Mutating a nanobody against an XRE family transcriptional regulator

The target is an XRE family transcriptional regulator from Eubacteriales: MKAKYIGERITELRLKMEVSEYQMSYDLGHNKNYIRAITSGRSLPSVTGLFDIIDYFGLTPSEFFDTDYWNDMSEDL

The starting nanobody, numbered sequentially like the target rather than by an antibody scheme: QVQLVESGGGLVQAGGSLRLSCAASGFTFSRGWMHWYRQAPGKEREWVAAINPNGKYSHYADSVKGRFTISRDNAKNTVYLQMNSLKPEDTAVYYCNVVLFLRGGGLESYWGQGTQVTVSS

Structure prediction before any mutation:
Amino acid sequence: MKAKYIGERITELRLKMEVSEYQMSYDLGHNKNYIRAITSGRSLPSVTGLFDIIDYFGLTPSEFFDTDYWNDMSEDL
Amino acid sequence: QVQLVESGGGLVQAGGSLRLSCAASGFTFSRGWMHWYRQAPGKEREWVAAINPNGKYSHYADSVKGRFTISRDNAKNTVYLQMNSLKPEDTAVYYCNVVLFLRGGGLESYWGQGTQVTVSS
Repeated sequence: MKAKYIGERITELRLKMEVSEYQMSYDLGHNKNYIRAITSGRSLPSVTGLFDIIDYFGLTPSEFFDTDYWNDMSEDL
Repeated sequence: QVQLVESGGGLVQAGGSLRLSCAASGFTFSRGWMHWYRQAPGKEREWVAAINPNGKYSHYADSVKGRFTISRDNAKNTVYLQMNSLKPEDTAVYYCNVVLFLRGGGLESYWGQGTQVTVSS
């Protein structure tokens, strides 16, 4: 549930920004499949990797997670 | 109120250069993901270039790679498009665009009025 949020949020932001998963992976200094592995649910970023992704979009960590979808999931815990 | 005002368009010979500017106001400019789009007569608007909020990352449509450069000056609240080796196919109205992140997770897109670029052969 929570891991799925990370991939889905990245996809939402990436599509609005007109950047491919391939391009975003290279921008962040990783192999071409880095973002795809996260968005497909095959892997999670490290804590540092997550902050790099958030910075890439120009968000604060709180803004990355301040969505109705995330807040509804947190209430279910 | 978000405002984006493009300038620097005009008539130029093929092989020439132009620099477009987009002056921004009404939002925290350093937080905006900036784009250039263009629309030729009879065609749909197409994406040209993007630059992330801190200016560290930029990327381009294949049709303009190596010829166009997007940049930003966050101190002047301005994004630029340097267009080199212009071709008649680059003729279009060029639009500045910003994507802003809203509280609650929403994304909002804002557009300028556009500036005409005409490349004659």

All structures and effects on binding described here are computed predictions, not measurements.

The first round tries Pro53Gln in the nanobody's CDR2, where the proline rests against the target's Phe57 and Gly58. Predicted affinity is essentially unchanged, so the starting design stays. The glutamine keeps the Gly58 contact and hydrogen-bonds to the backbone of target Asp55, but leaves target Phe57, perhaps an even trade.

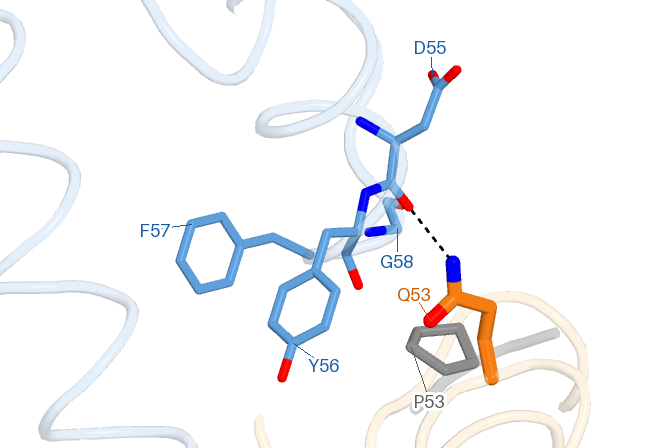
Pro53Gln beside target Asp55, Tyr56, Phe57 and Gly58, with the old side chain in gray, the new one in orange and target residues in blue. Dashes in these pictures mark polar contacts in a single prediction; the text follows the consensus of the predictions, so the two can differ.

Round 2 tests Gly104Arg in CDR3, at a glycine that only grazes the target's Asp66, Thr67 and Asp68. Predicted affinity holds level, and the mutation is dropped. The arginine forms salt bridges with target Asp68 and Asp72 and a backbone hydrogen bond to Asp66. Exposed charge pairs often gain little, because water already satisfies both partners.

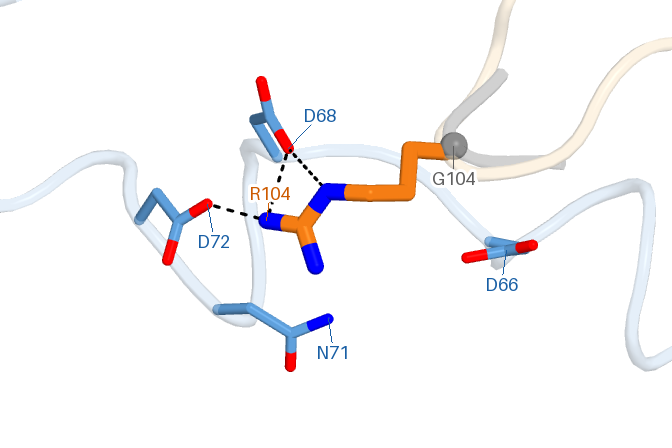
Gly104Arg with target Asp66, Asp68, Asn71 and Asp72.

Round 3 combines Pro53Gln/Tyr57Leu in CDR2. The proline touches target Phe57 and Gly58, and the tyrosine lies against target Asp27 and Tyr56. Predicted affinity rises, making this the best design so far. Leu57 keeps the tyrosine's partners, while Gln53 bonds to the backbone of target Asp55 and Tyr56. The nanobody's Trp33 and Gly104 also gain hydrogen bonds, to the target's Tyr56 backbone and Asp66 respectively. Since Gln53 alone was neutral, the leucine seems to contribute, either itself or by letting the glutamine settle.

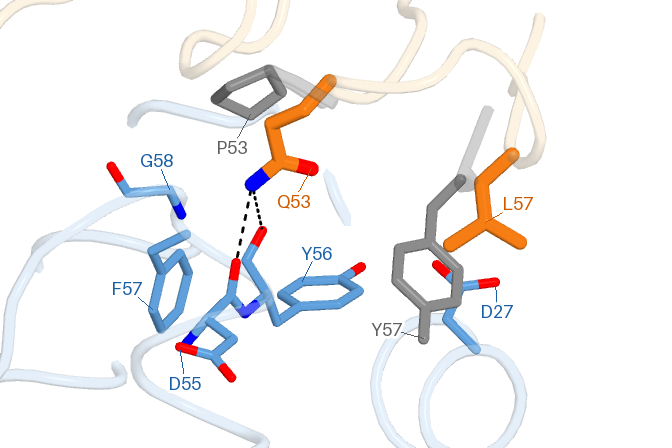
Pro53Gln/Tyr57Leu with target Asp27, Asp55, Tyr56, Phe57 and Gly58.

Round 4 makes Phe101Tyr/Leu107Arg in CDR3. Phe101 sits against target Leu59, Glu63 and Asp66, and Leu107 against the helix bearing Glu12, Leu13 and Lys16. Predicted affinity falls sharply, and the pair is discarded. No reliable complex emerges, so there are no new contacts to read. Arginine may be ill suited to lie beside the target's nonpolar Leu13 and positive Lys16, though neither mutation is tested alone.

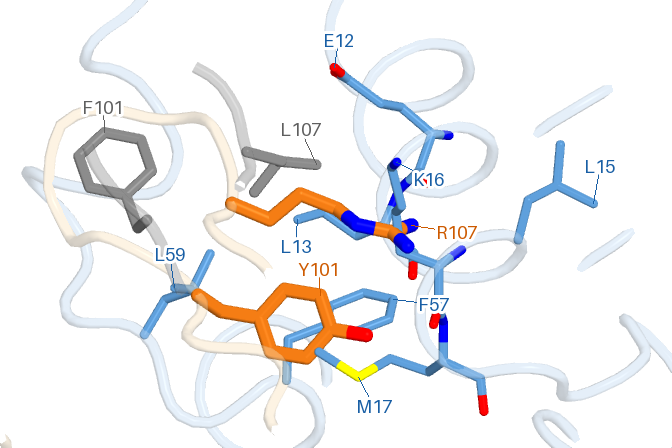
Phe101Tyr/Leu107Arg overlaid on the earlier design's pose, near target Glu12, Leu13, Lys16 and Leu59.

Round 5 introduces Arg31Gln/Arg103Lys/Gly104Arg/Leu107Arg. Arg31 in CDR1 now only brushes target Gly58 to Thr60 and Glu63. In CDR3, Arg103 skims target Asp66, Gly104 bonds to it through its backbone, and Leu107 covers Glu12, Leu13 and Lys16. The result is a steep fall in predicted affinity, and nothing is kept. The binding pose is again uncertain. Leu107Arg is shared with the previous round, making it a suspect without proving it responsible.

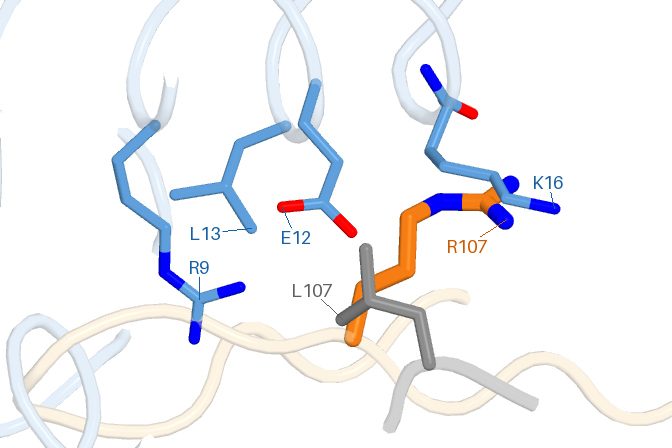
Leu107Arg overlaid on the earlier design's pose, near target Arg9, Glu12, Leu13 and Lys16.

Round 6 pairs Arg31Leu/Leu57Arg, changing the lightly engaged CDR1 arginine and the CDR2 leucine that lies on target Asp27 and Tyr56. Predicted affinity falls a long way, so both are set aside. The variant has no dependable pose. Although arginine could in principle pair with Asp27, this site may prefer nonpolar packing, or losing Arg31 may be the problem.

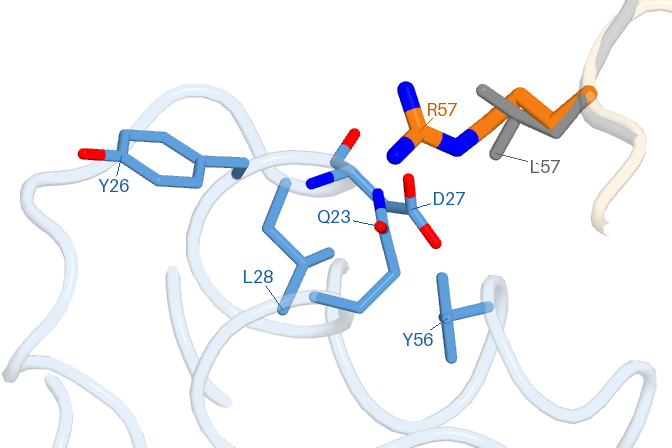
Leu57Arg overlaid on the earlier design's pose, near target Gln23, Tyr26, Asp27, Leu28 and Tyr56.

Round 7 applies Arg31Ser/Phe101Ser/Gly105Ser/Leu107Gln. Besides the peripheral Arg31, it replaces Phe101 on target Leu59, Glu63 and Asp66, Gly105 with its backbone bond to Asp66, and Leu107 on the Leu13 helix. Predicted affinity falls heavily, and the set is rejected. The nanobody cannot be placed with confidence, plausibly because two hydrophobic contact residues turn polar at once.

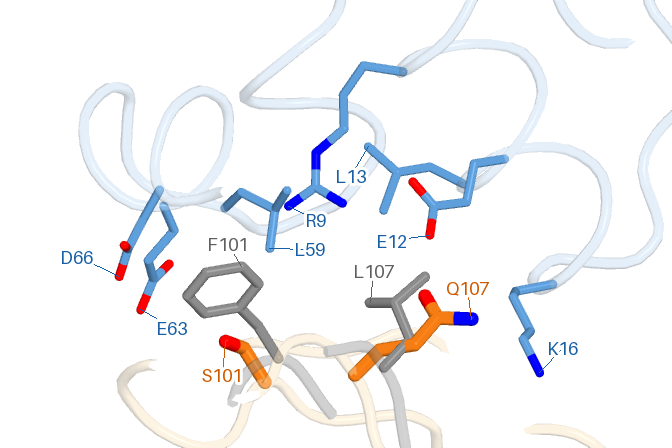
Leu107Gln/Phe101Ser overlaid on the earlier design's pose, near target Leu13, Lys16, Leu59, Glu63 and Asp66.

Round 8 tries Leu57Ile/Gly105Asn. The leucine contacts target Asp27 and Tyr56, and the glycine bonds backbone to backbone with target Asp66. Predicted affinity hardly moves, and the round 3 design remains the best so far. Ile57 touches only Asp27, and Asn105 has no lasting contact, which suggests that the lost interactions are dispensable here.

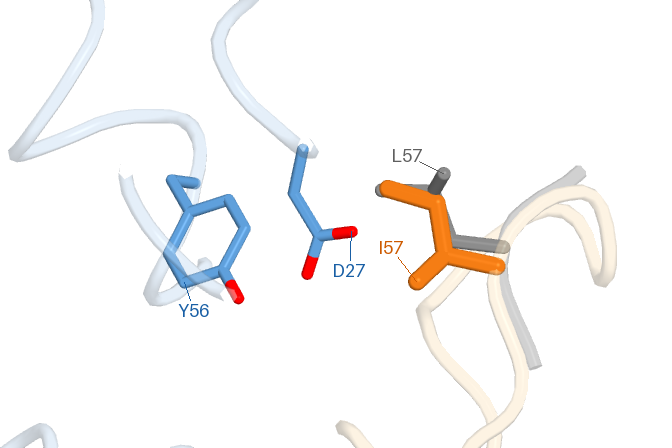
Leu57Ile with target Asp27 and Tyr56.

Round 9 brings Gly32Ser/Leu57Phe/Val99Lys/Phe101Tyr. Gly32 in CDR1 has no stable contact, and Leu57 lies on target Asp27 and Tyr56. In CDR3, Val99 meets target Lys16, and Phe101 meets Leu59, Glu63 and Asp66. Predicted affinity rises, and all four are carried forward. Ser32 still makes no stable contact, while the nanobody's Phe57 and Lys99 keep their predecessors' partners. Tyr101 leaves Leu59 but adds a hydrogen bond to Asp66, as suits a hydroxyl beside an acid. The credit cannot be divided, but tyrosine is evidently acceptable here, which strengthens the suspicion of Leu107Arg in round 4.

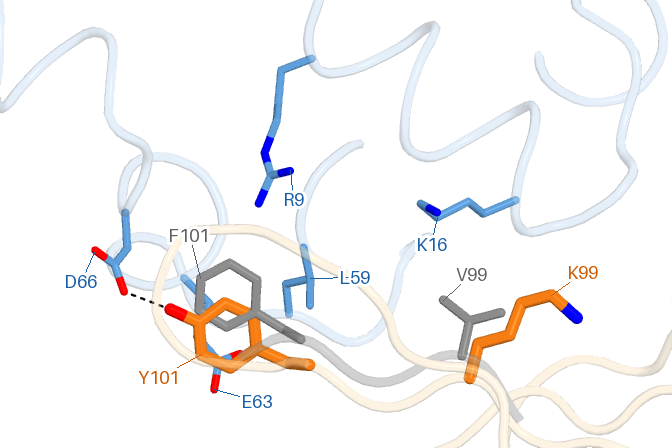
Phe101Tyr/Val99Lys with target Arg9, Lys16, Leu59, Glu63 and Asp66.

Round 10 makes the reversion Gln53Pro, at the glutamine bonded to the backbone of target Asp55. Predicted affinity falls, so the glutamine stays. Proline cannot donate that bond and only grazes target Gly58. A mutation that was neutral in round 1 now appears useful, so its value probably depends on its neighbors.

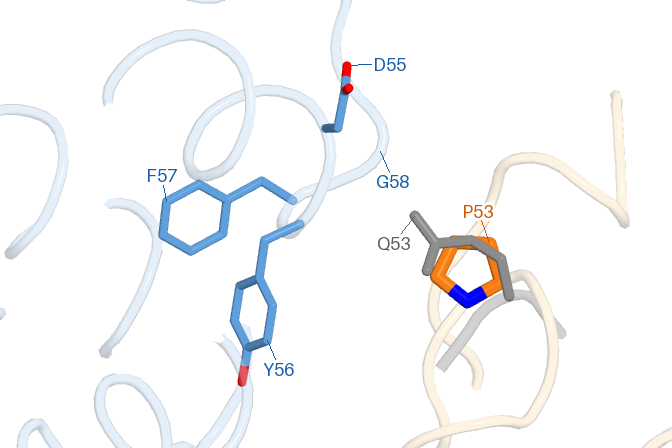
Gln53Pro with target Asp55, Tyr56, Phe57 and Gly58.

Round 11 tests Trp33Val in CDR1. The tryptophan presses against target Met17 and Tyr56 and hydrogen-bonds to the Tyr56 backbone. Predicted affinity falls drastically, and Trp33 is retained. No trustworthy pose is found. Valine is presumably too small to span these residues, and its side chain cannot form a hydrogen bond.

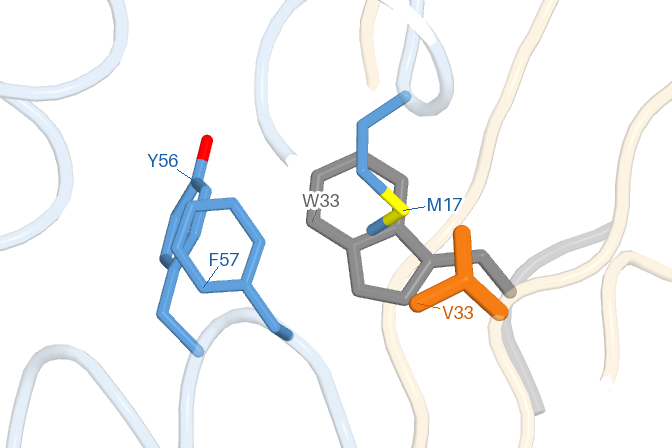
Trp33Val with target Met17, Tyr56 and Phe57.

Round 12 joins Gln53Pro/Tyr101Val, replacing the residues that hydrogen-bond to target Asp55 and Asp66, respectively. Predicted affinity falls, and neither is adopted. Val101 touches target Leu59 and Glu63, and the nanobody's Arg31 regains a salt bridge with Glu63, but Gly104 and Gly105 lose their bonds to Asp66. Gln53Pro already costs something alone, so the valine's share is unclear.

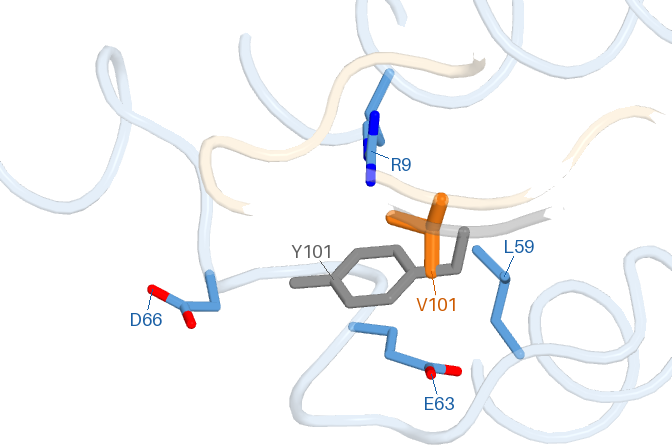
Tyr101Val with target Arg9, Leu59, Glu63 and Asp66.

Round 13 tries Trp33Met, again at the residue bridging target Met17 and Tyr56. Predicted affinity falls far below that of the best design so far, which stands. Methionine retains Met17 but loses both the packing and the hydrogen bond with Tyr56. Taken with the valine, this suggests that hydrophobicity is not enough, and that the site needs the broad indole ring, its NH donor, or both.

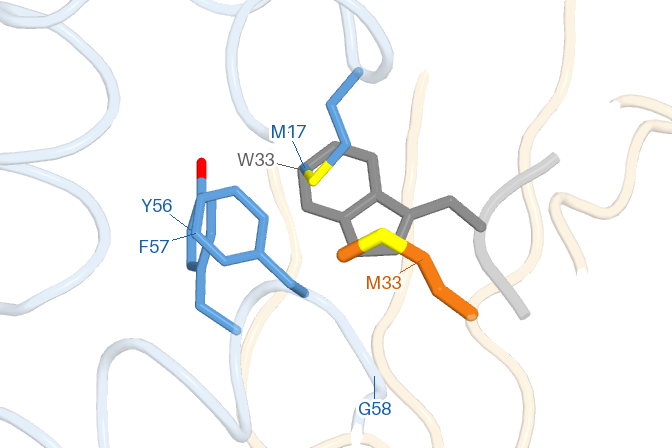
Trp33Met with target Met17, Tyr56, Phe57 and Gly58.

Round 14 makes His35Tyr/Lys99Arg. His35 in CDR1 sits on target Met17 and Glu18, and Lys99 lies along target Lys16. There is a large fall in predicted affinity, and the pair is left behind. Yet Tyr35 bonds to the Met17 backbone, and Arg99 bonds to the Lys16 backbone and forms a salt bridge with Glu18. Meanwhile the nanobody's framework Trp47 loses Glu18, and Gly104 loses Asp66. The larger side chains may crowd the interface and displace existing contacts.

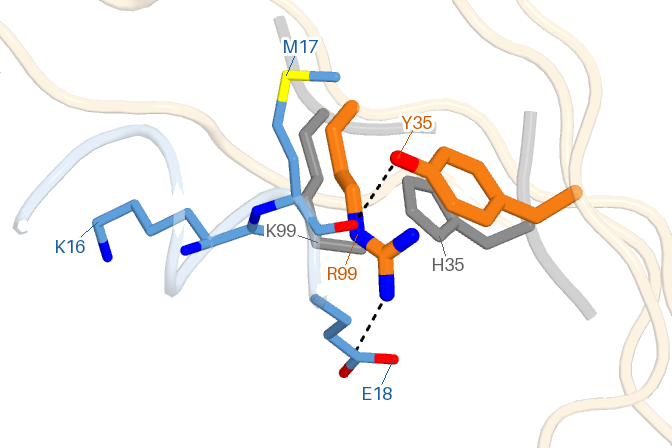
His35Tyr/Lys99Arg with target Lys16, Met17 and Glu18.

Round 15 tests Asn52Thr in CDR2, where the asparagine by now has no consistent target contact. Predicted affinity rises, and the threonine joins the best design so far. It only brushes target Tyr56, while the nanobody's Trp33 gains contact with target Val19. The contacts explain little, though the branched threonine might help position the tryptophan.

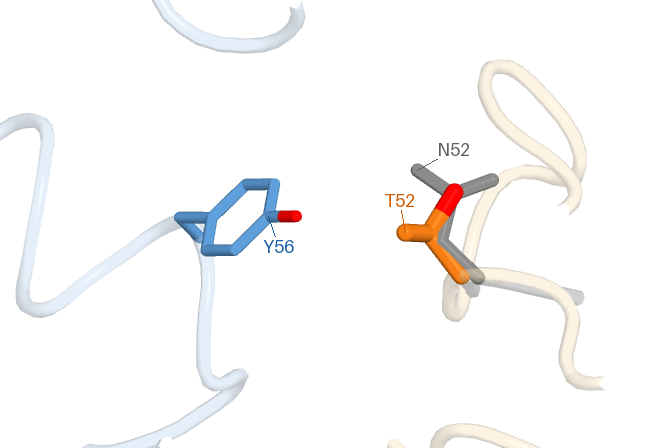
Asn52Thr with target Tyr56.

Round 16 combines Phe57Tyr/Tyr101Leu. The nanobody's Phe57 rests on target Asp27, while Tyr101 lies against Glu63 and Asp66 and bonds to the latter. Predicted affinity stays about the same, and neither is taken up. Tyr57 adds a bond to the Asp27 backbone and contact with target Tyr56. Leu101 keeps only Glu63, and both CDR3 glycines lose their Asp66 bonds. Gains and losses may cancel, or both may be small.

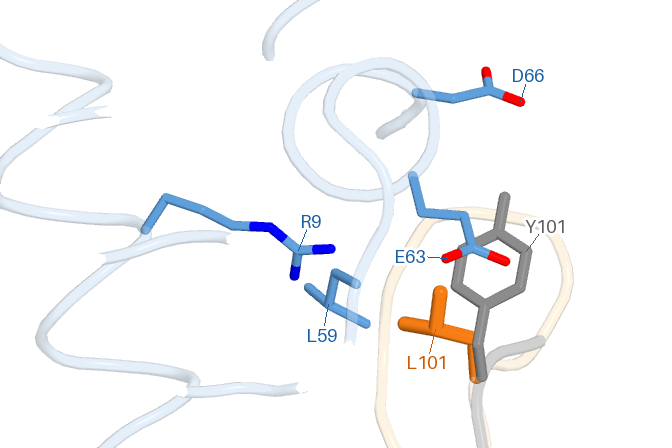
Tyr101Leu with target Arg9, Leu59, Glu63 and Asp66.

Round 17 tries Lys99Tyr, at the CDR3 lysine alongside target Lys16. Predicted affinity falls, so the lysine remains. Tyrosine still touches Lys16, but the nanobody's Gly104 loses its bond to target Asp66. As valine and lysine are both accommodated, a bulky ring may disturb the loop.

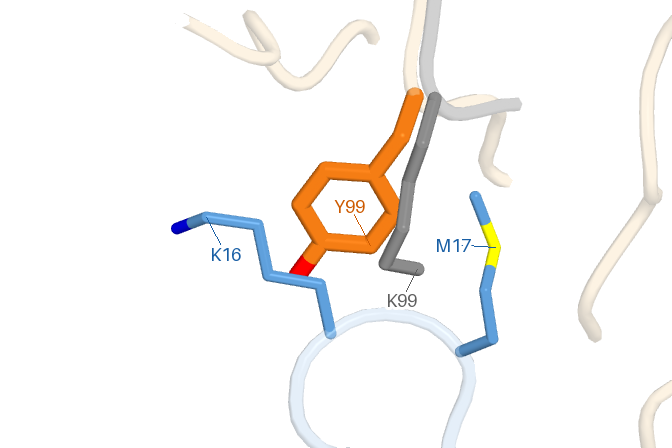
Lys99Tyr with target Lys16 and Met17.

Round 18 makes Ala50Pro/Phe57Arg in CDR2, where the alanine skims target Met17 and the phenylalanine lies on Asp27. Predicted affinity falls steeply, and both are discarded. Neither new residue holds a contact. The nanobody's Lys56 and Ser58 now bond to Asp27, while His59 lets go of it and His35 loses target Glu18. Proline may distort the strand, and arginine at 57 again appears in a losing combination, but their effects cannot be separated.

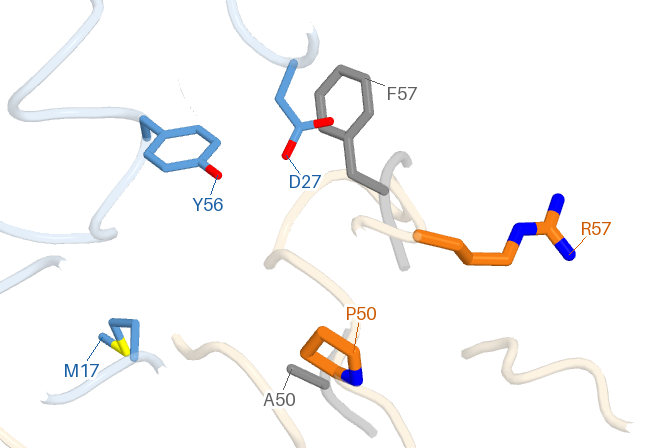
Phe57Arg/Ala50Pro with target Met17, Asp27 and Tyr56.

The best design overall comes from round 15 and carries Gly32Ser/Asn52Thr/Pro53Gln/Tyr57Phe/Val99Lys/Phe101Tyr. Its interface is confidently modelled, and its predicted affinity is far above the starting design's.

Its sequence is: QVQLVESGGGLVQAGGSLRLSCAASGFTFSRSWMHWYRQAPGKEREWVAAITQNGKFSHYADSVKGRFTISRDNAKNTVYLQMNSLKPEDTAVYYCNVKLYLRGGGLESYWGQGTQVTVSS

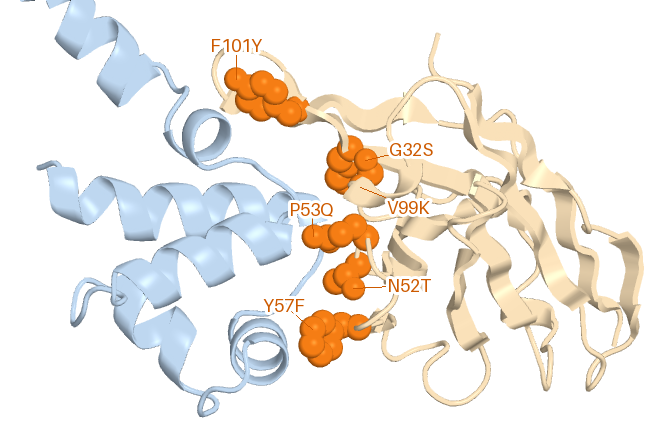
The whole final complex, with the target in pale blue, the nanobody in pale orange and side chains that differ from the start as orange spheres.

Against this target, the predictions most clearly favor tryptophan at nanobody position 33, covering target Met17, Val19 and Tyr56 and bonding to the Tyr56 backbone. Around it, the nanobody's His35, Tyr37 and Trp47 gather on target Glu18, and His59 meets Val19, Gln23 and Asp27, although of these only His35 was mutated. In CDR2, the predictions favor threonine at 52, glutamine at 53 to reach the target's Asp55 backbone, and an aromatic or aliphatic residue at 57 against Asp27. In CDR3, they support lysine at 99 beside target Lys16, leucine at 107 on Leu13 and Lys16, and tyrosine at 101 near Glu63 and Asp66, with some latitude at 101.

They argue against shrinking Trp33 or placing tyrosine at 99. With less certainty, because these changes came in combinations, they also disfavor arginine at 57, polar residues at 107, proline at 50, enlarging 35 and 99 together, and replacing Arg31. Extra salt bridges bring no predicted gain in these rounds, so preserving the packing around target Met17 and Tyr56 looks the better guide.